# Fitting a minibinder to a group II intron maturase domain

The surface we are looking at is mostly helical. At one end, arginine and lysine side chains border a small hydrophobic patch. Farther along, a phenylalanine and a tryptophan lie beside leucine, methionine and more lysines. It belongs to our target, a group II intron maturase-specific domain-containing protein from Pseudomonadota, and a 93-residue minibinder covered it.

The target: MRVVTTIPRDKARNFAASLTAKLSGNYSESKIDMVESINRKLKGWAAFYQFVDYKAKVFSYIDGVVFWKLAHWLGHKYRSRLKPLMRHWFKAPASGQSKTWVLYGKTNLGLFSGAILYRLVGHGKKRFRWRLPEGNPYLRTDGHNGNPPF

The starting binder: MSFEELRERAERDYDENSVNDDYRNMVEILFYGGYSKEEAIRQIALDFEFSEILELSEEQSEAVREIFRRLFDNKPGGLGDLWRRLEEEERRQ

Backbone model:
Amino acid sequence: MRVVTTIPRDKARNFAASLTAKLSGNYSESKIDMVESINRKLKGWAAFYQFVDYKAKVFSYIDGVVFWKLAHWLGHKYRSRLKPLMRHWFKAPASGQSKTWVLYGKTNLGLFSGAILYRLVGHGKKRFRWRLPEGNPYLRTDGHNGNPPF
Amino acid sequence: MSFEELRERAERDYDENSVNDDYRNMVEILFYGGYSKEEAIRQIALDFEFSEILELSEEQSEAVREIFRRLFDNKPGGLGDLWRRLEEEERRQ
């Protein structure tokens, strides 16, 4: 008889809460650094549970919470309605991929950069990554910052 | 947990969330994020299961989705009306 493992519901709920706790404020924080912080936690958590059976429901739950909490935070940060925000930043990172938050702007240190919100459900699939400045099509070396219209 | 107890908890959850501004914002975000109505109902059912700290069987999970679907479609006010209003606004643009 094979042992079947799952992720406890309270562990998942507590992780989602701790992950998004900063999104209840901290509106002066760079959206790039915020997403990168969230991504580090998501990737670590996915690696910790990588061998657990029946993880898809939990991963969908956490992805859903992160998705909408970040949307709400961006709306408050930029004092913008949801529809314009999503038209601007909610898109597929590459052809054939599911939509996610693809953000561009300054880091806390003032550097222009990009960040793509990581998805747990897509764990193990090919991912778009910023490896070098020349590999990021939204970084510029000509003096133009590429700031969003907000 | 009996089906009746599960139904009562799900109905209470729906009613509470229907007047909660943060939850209504979540539903708007699902709509503009490209969720279908059925995908949104699945997300609402997931949020219920995890907020109530339940471990539902597949049969119980399907029952919960059906309860939320009926509330979404038939109960006046609340999240279903919000969704229909958003659909109407998007169609008119």

Every structure and binding effect I describe was predicted by computation, not measured. A script chose the mutations, building each candidate on the best design so far, which I call the template.

## 1. E55M

We began with E55M, in a binder loop where glutamate rested against target R9. The candidate ranked worse. It had no reliable pose, so I can only suggest that a negative charge suited this basic neighborhood.

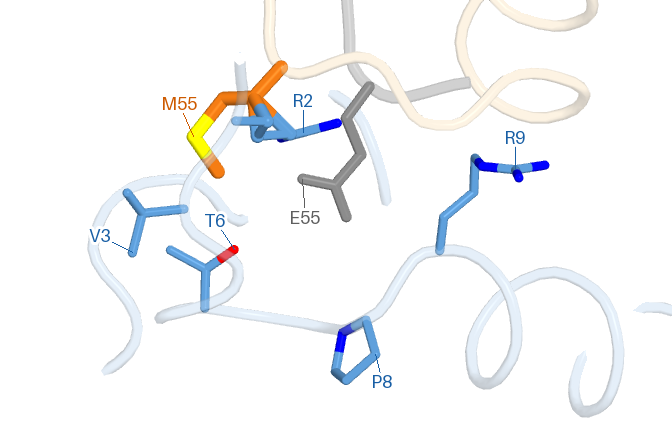
E55M near target P8 and R9, with the old side chain gray, the new one orange and target residues blue. Only one of the repeated predictions is pictured each time, with dashes for its possible hydrogen bonds; the discussion ignores those that don't recur across predictions.

## 2. F50R

Binder F50, on helix 3, nestled among target R9, A12, K57, V58 and Y61. Arginine here was predicted to be deleterious, and no dependable placement emerged. A positive charge was probably unwelcome in a hydrophobic patch with a positive rim.

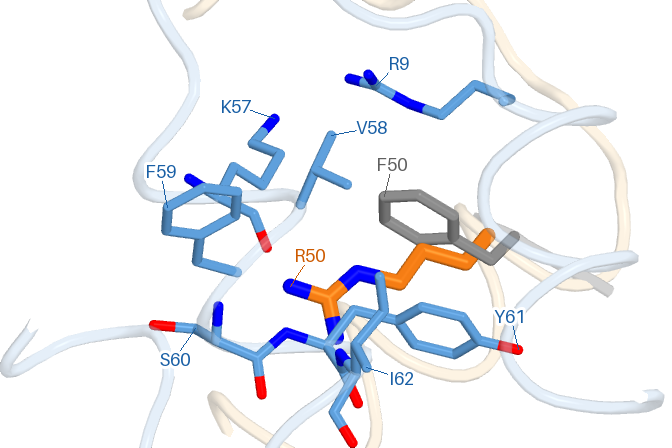
F50R overlaid on the template's pose, near target R9, K57, V58 and Y61.

## 3. F50L

F50L offered that same patch a leucine in place of the ring. It came out behind in the prediction, again without a trustworthy pose. Hydrophobicity alone seemed insufficient; the ring's size or flatness may have mattered.

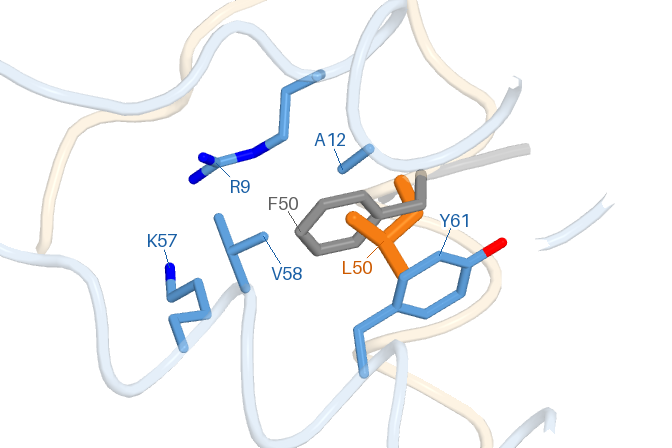
F50L overlaid on the template's pose, among target R9, A12, K57, V58 and Y61.

## 4. N25Y

On binder helix 2, N25Y replaced an asparagine that grazed target H72 and L82. The mutation was predicted to be neutral, and the template stayed. Tyrosine settled against both residues, and binder Y32 reached L82, but these extra contacts apparently added little.

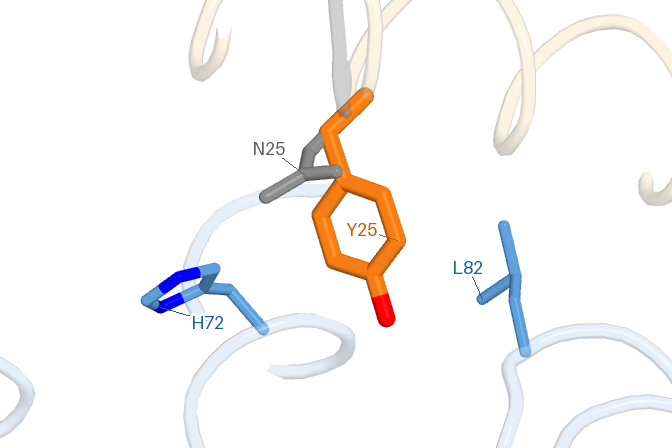
N25Y beside target H72 and L82.

## 5. L30Y and Y35F

This candidate paired L30Y with Y35F. Binder L30 leaned on target F67, while Y35, in a loop, had no lasting contact. The pair ranked far better and became the template.

The pose shifted, with Y30 against target F67 and F35 against F67 and F90. A cluster of aromatic rings plausibly buried more hydrophobic surface, although we cannot credit either mutation alone.

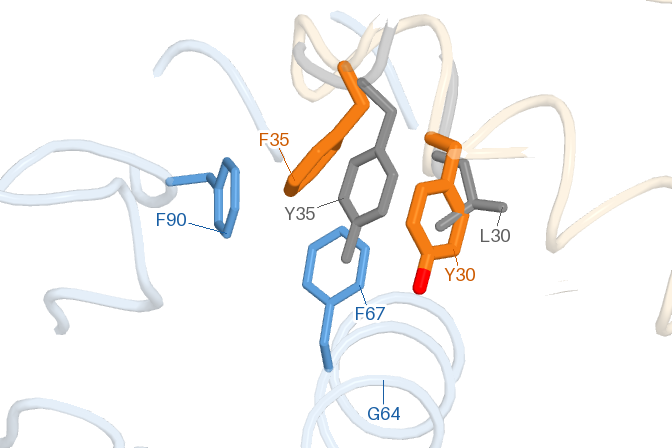
L30Y and Y35F near target G64, F67 and F90, with the old binder superimposed on the new pose.

## 6. A40L

A40L enlarged a residue on binder helix 3 that had no consistent partner on the target. It came out ahead in the prediction and was carried forward. Leucine found no partner either, so direct contacts do not explain the gain. The pose moved, perhaps through altered packing within the binder.

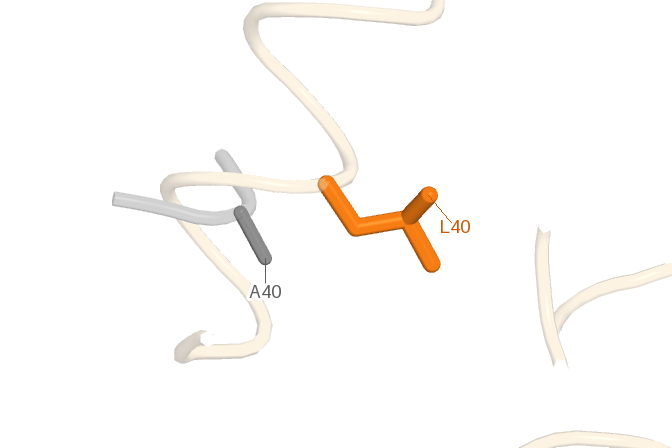
A40L, with no target residue near enough to be drawn.

## 7. E49D and E62S

E49D shortened a binder side chain that lay along target K57 and formed salt bridges with it and R9; E62S changed one with no persistent contact. Together they were predicted to be harmful.

Aspartate kept both bridges but lost the packing against K57. Binder F50 lost target A12, while binder Y32 gained target L82 and M86. Glutamate's reach may have mattered, though E62S could share the blame.

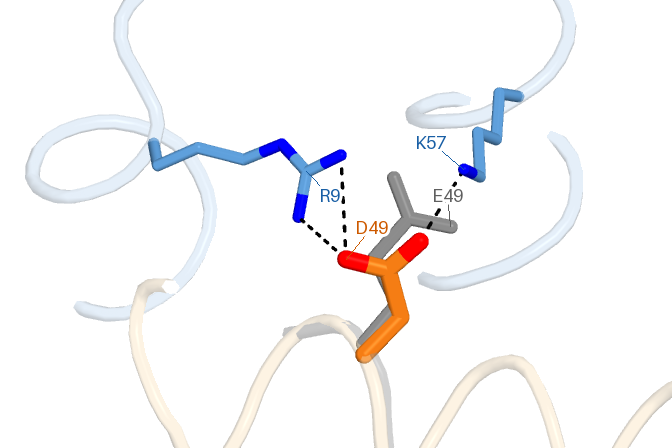
E49D with target R9 and K57.

## 8. D22E

Binder D22, on helix 2, only brushed target W68, K69 and H72. With D22E, the ranking was essentially unchanged, and we kept the template. Glutamate lay against W68 and formed a salt bridge with K69, gains possibly offset by the cost of ordering a longer side chain.

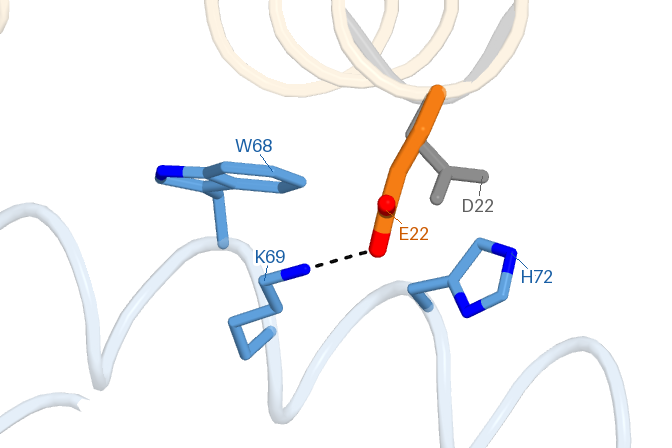
D22E near target W68, K69 and H72.

## 9. G33F and E62L

Next came G33F with E62L. Binder G33 skimmed target M86, F90 and K99, while E62 had no regular contact. The candidate ranked far worse.

F33 touched target F67, A71, L82, M86, F90 and W101. Binder N25 and I29 gained target H72, but I29 lost target M86 and binder L46 lost target S60. The ring may have wedged into a space too tight for it, though its effect was never separated from that of E62L.

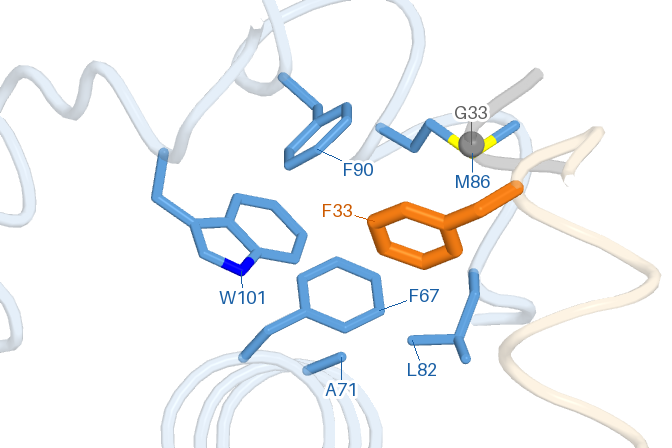
G33F among target F67, A71, L82, M86, F90 and W101.

## 10. I29A

I29A trimmed a residue on binder helix 2 that pressed against target F67, W68, A71, L82 and M86. It was predicted to be beneficial and joined the template.

Alanine retained only F67 and W68. However, binder D22 gained a salt bridge to target K69, binder N25 met target H72, and binder Q43 hydrogen-bonded to the backbone of target Y61. Less bulk probably let the neighbors seat more closely.

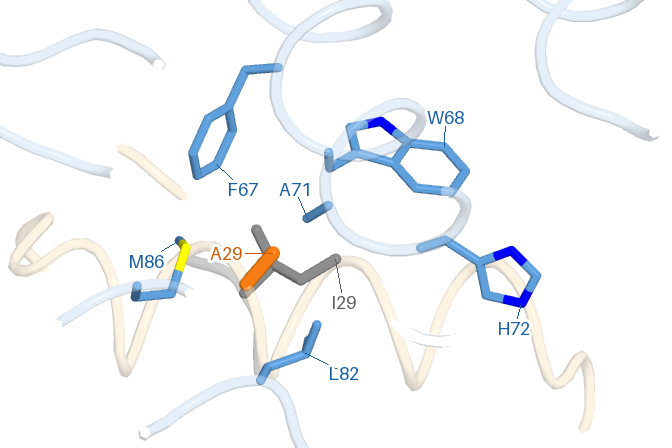
I29A facing target F67, W68, A71, H72, L82 and M86.

## 11. D22E

D22E returned on this template, where the binder's aspartate already touched target W68 and paired with K69. It came out level in the prediction and was not kept. Glutamate made the same contacts, so extra length seemed unnecessary.

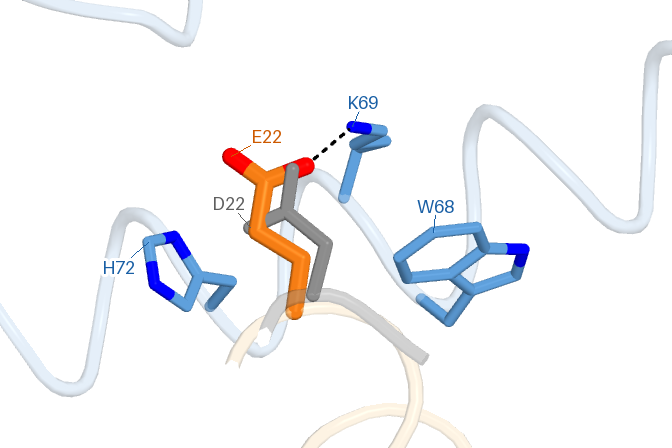
D22E alongside target W68, K69 and H72.

## 12. N25S

Binder N25 now rested on target H72, and N25S made it smaller. The mutation was predicted to be tolerated, without displacing the template. Serine kept that contact, and binder Y23 picked up target W68. Recalling the tyrosine, I infer that size mattered little here.

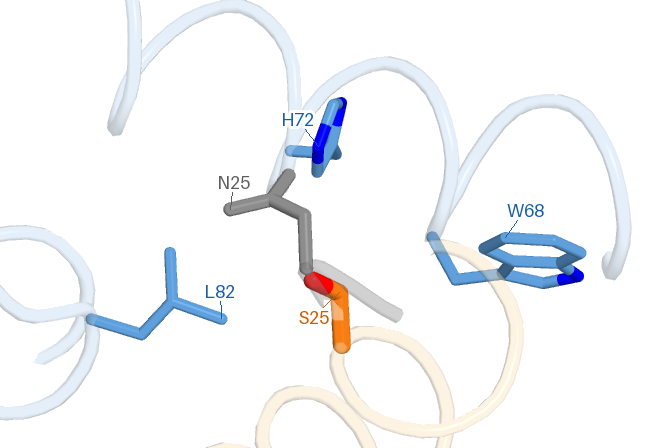
N25S near target W68, H72 and L82.

## 13. Y32D

Y32D put an acid where the binder's tyrosine lay against target L82 and K83. This was predicted to be severely damaging, and no convincing pose was found. Any attraction to the lysine presumably could not replace a broad ring covering nonpolar surface.

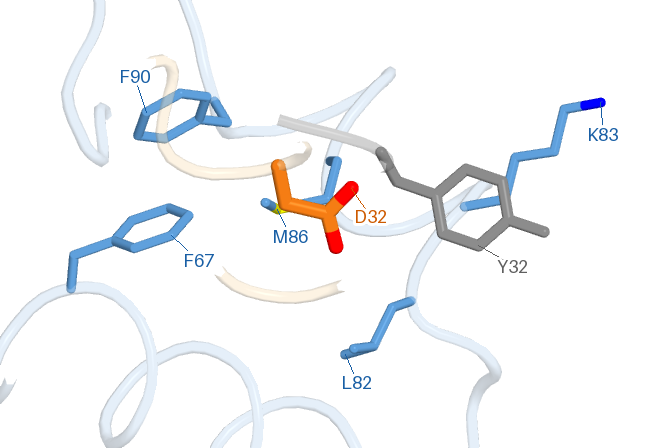
Y32D overlaid on the template's pose, near target L82, K83 and M86.

## 14. S51D

S51D changed a serine on binder helix 3 that made glancing contact with target R13. The candidate ranked about the same and was set aside. Aspartate only skirted target R13 and Y61, perhaps too loosely to matter, while binder E38 and I41 gained contact with target W130.

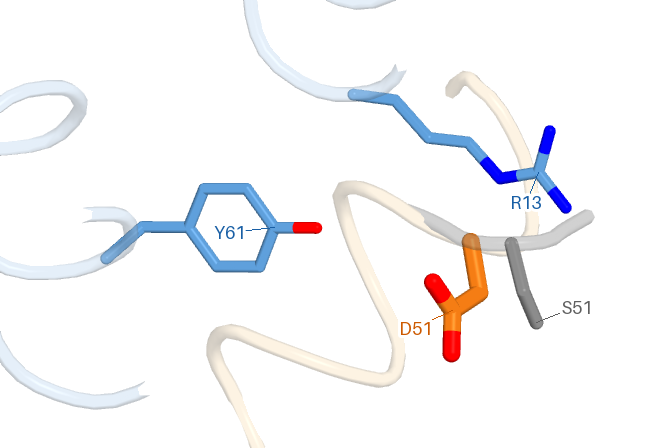
S51D beside target R13 and Y61.

## 15. D47L and F50A

Here D47L came with F50A. Binder D47 lightly touched target Y61, and F50 still occupied its patch between target R9 and Y61. The pair came out far behind in the prediction, with no credible pose. Losing the ring is the likely cause, given the other mutations at 50, but D47L may have contributed.

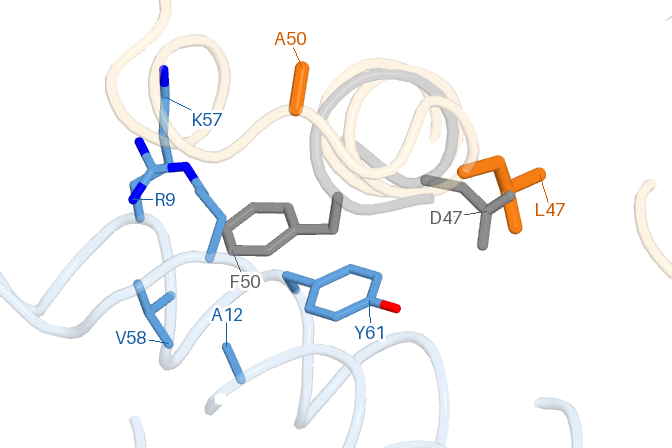
F50A and D47L overlaid on the template's pose, with target R9, A12, K57, V58 and Y61.

## 16. I53Q

In a binder loop, I53Q replaced an isoleucine touching target D10 and R13. It was predicted to be harmless, and the template stood. Glutamine kept R13, which binder F50 also reached, while binder R42 and Q43 lost their hydrogen bonds to target S60 and Y61. These changes may have balanced out.

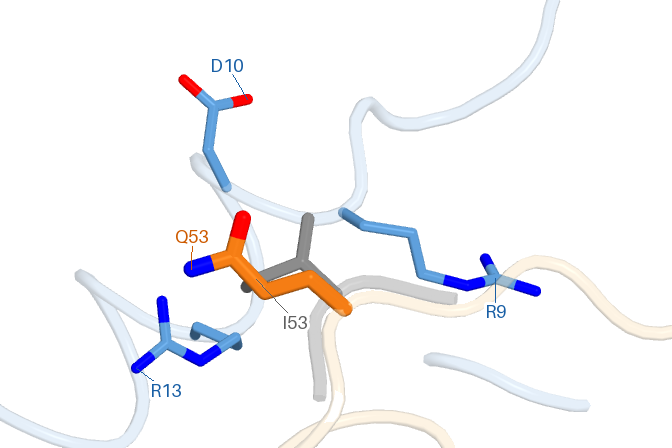
I53Q near target R9, D10 and R13.

## What this target wants

The best design carried I29A, L30Y, Y35F and A40L. It ranked far better than the start, and its interface was predicted with confidence.

Its sequence: MSFEELRERAERDYDENSVNDDYRNMVEAYFYGGFSKEELIRQIALDFEFSEILELSEEQSEAVREIFRRLFDNKPGGLGDLWRRLEEEERRQ

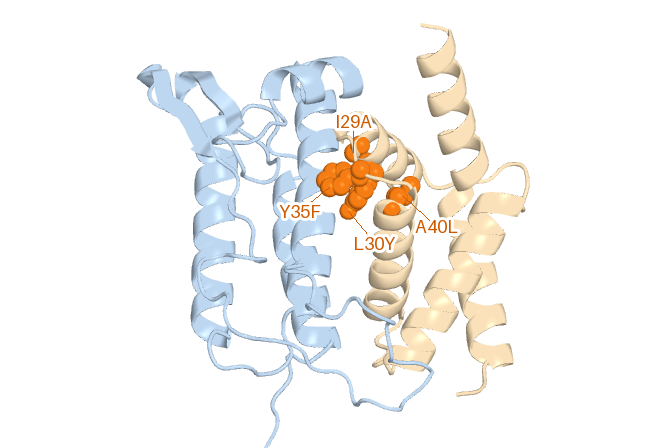
The whole final complex, with the target pale blue, the binder pale orange and side chains differing from the start as orange spheres.

So what should you take away? The predictions favor aromatic side chains in two regions. Binder F50 covers the patch around target V58 and Y61, where neither leucine nor arginine could stand in. Binder Y30 and F35, tested only together, gather around target F67, W68 and F90, with binder Y32 against target L82 and K83. Beside those rings, the predictions favor a small alanine at binder position 29 and, less certainly, glycine at 33. Leucine at 40 appears to help indirectly.

Near target R9 and K57, they favor keeping the binder's acids, E55 and probably E49. Binder positions 22, 25, 51 and 53 accepted the substitutions tried. The predictions argue against removing the ring at 50, putting an acid at 32, or adding bulk merely to collect contacts.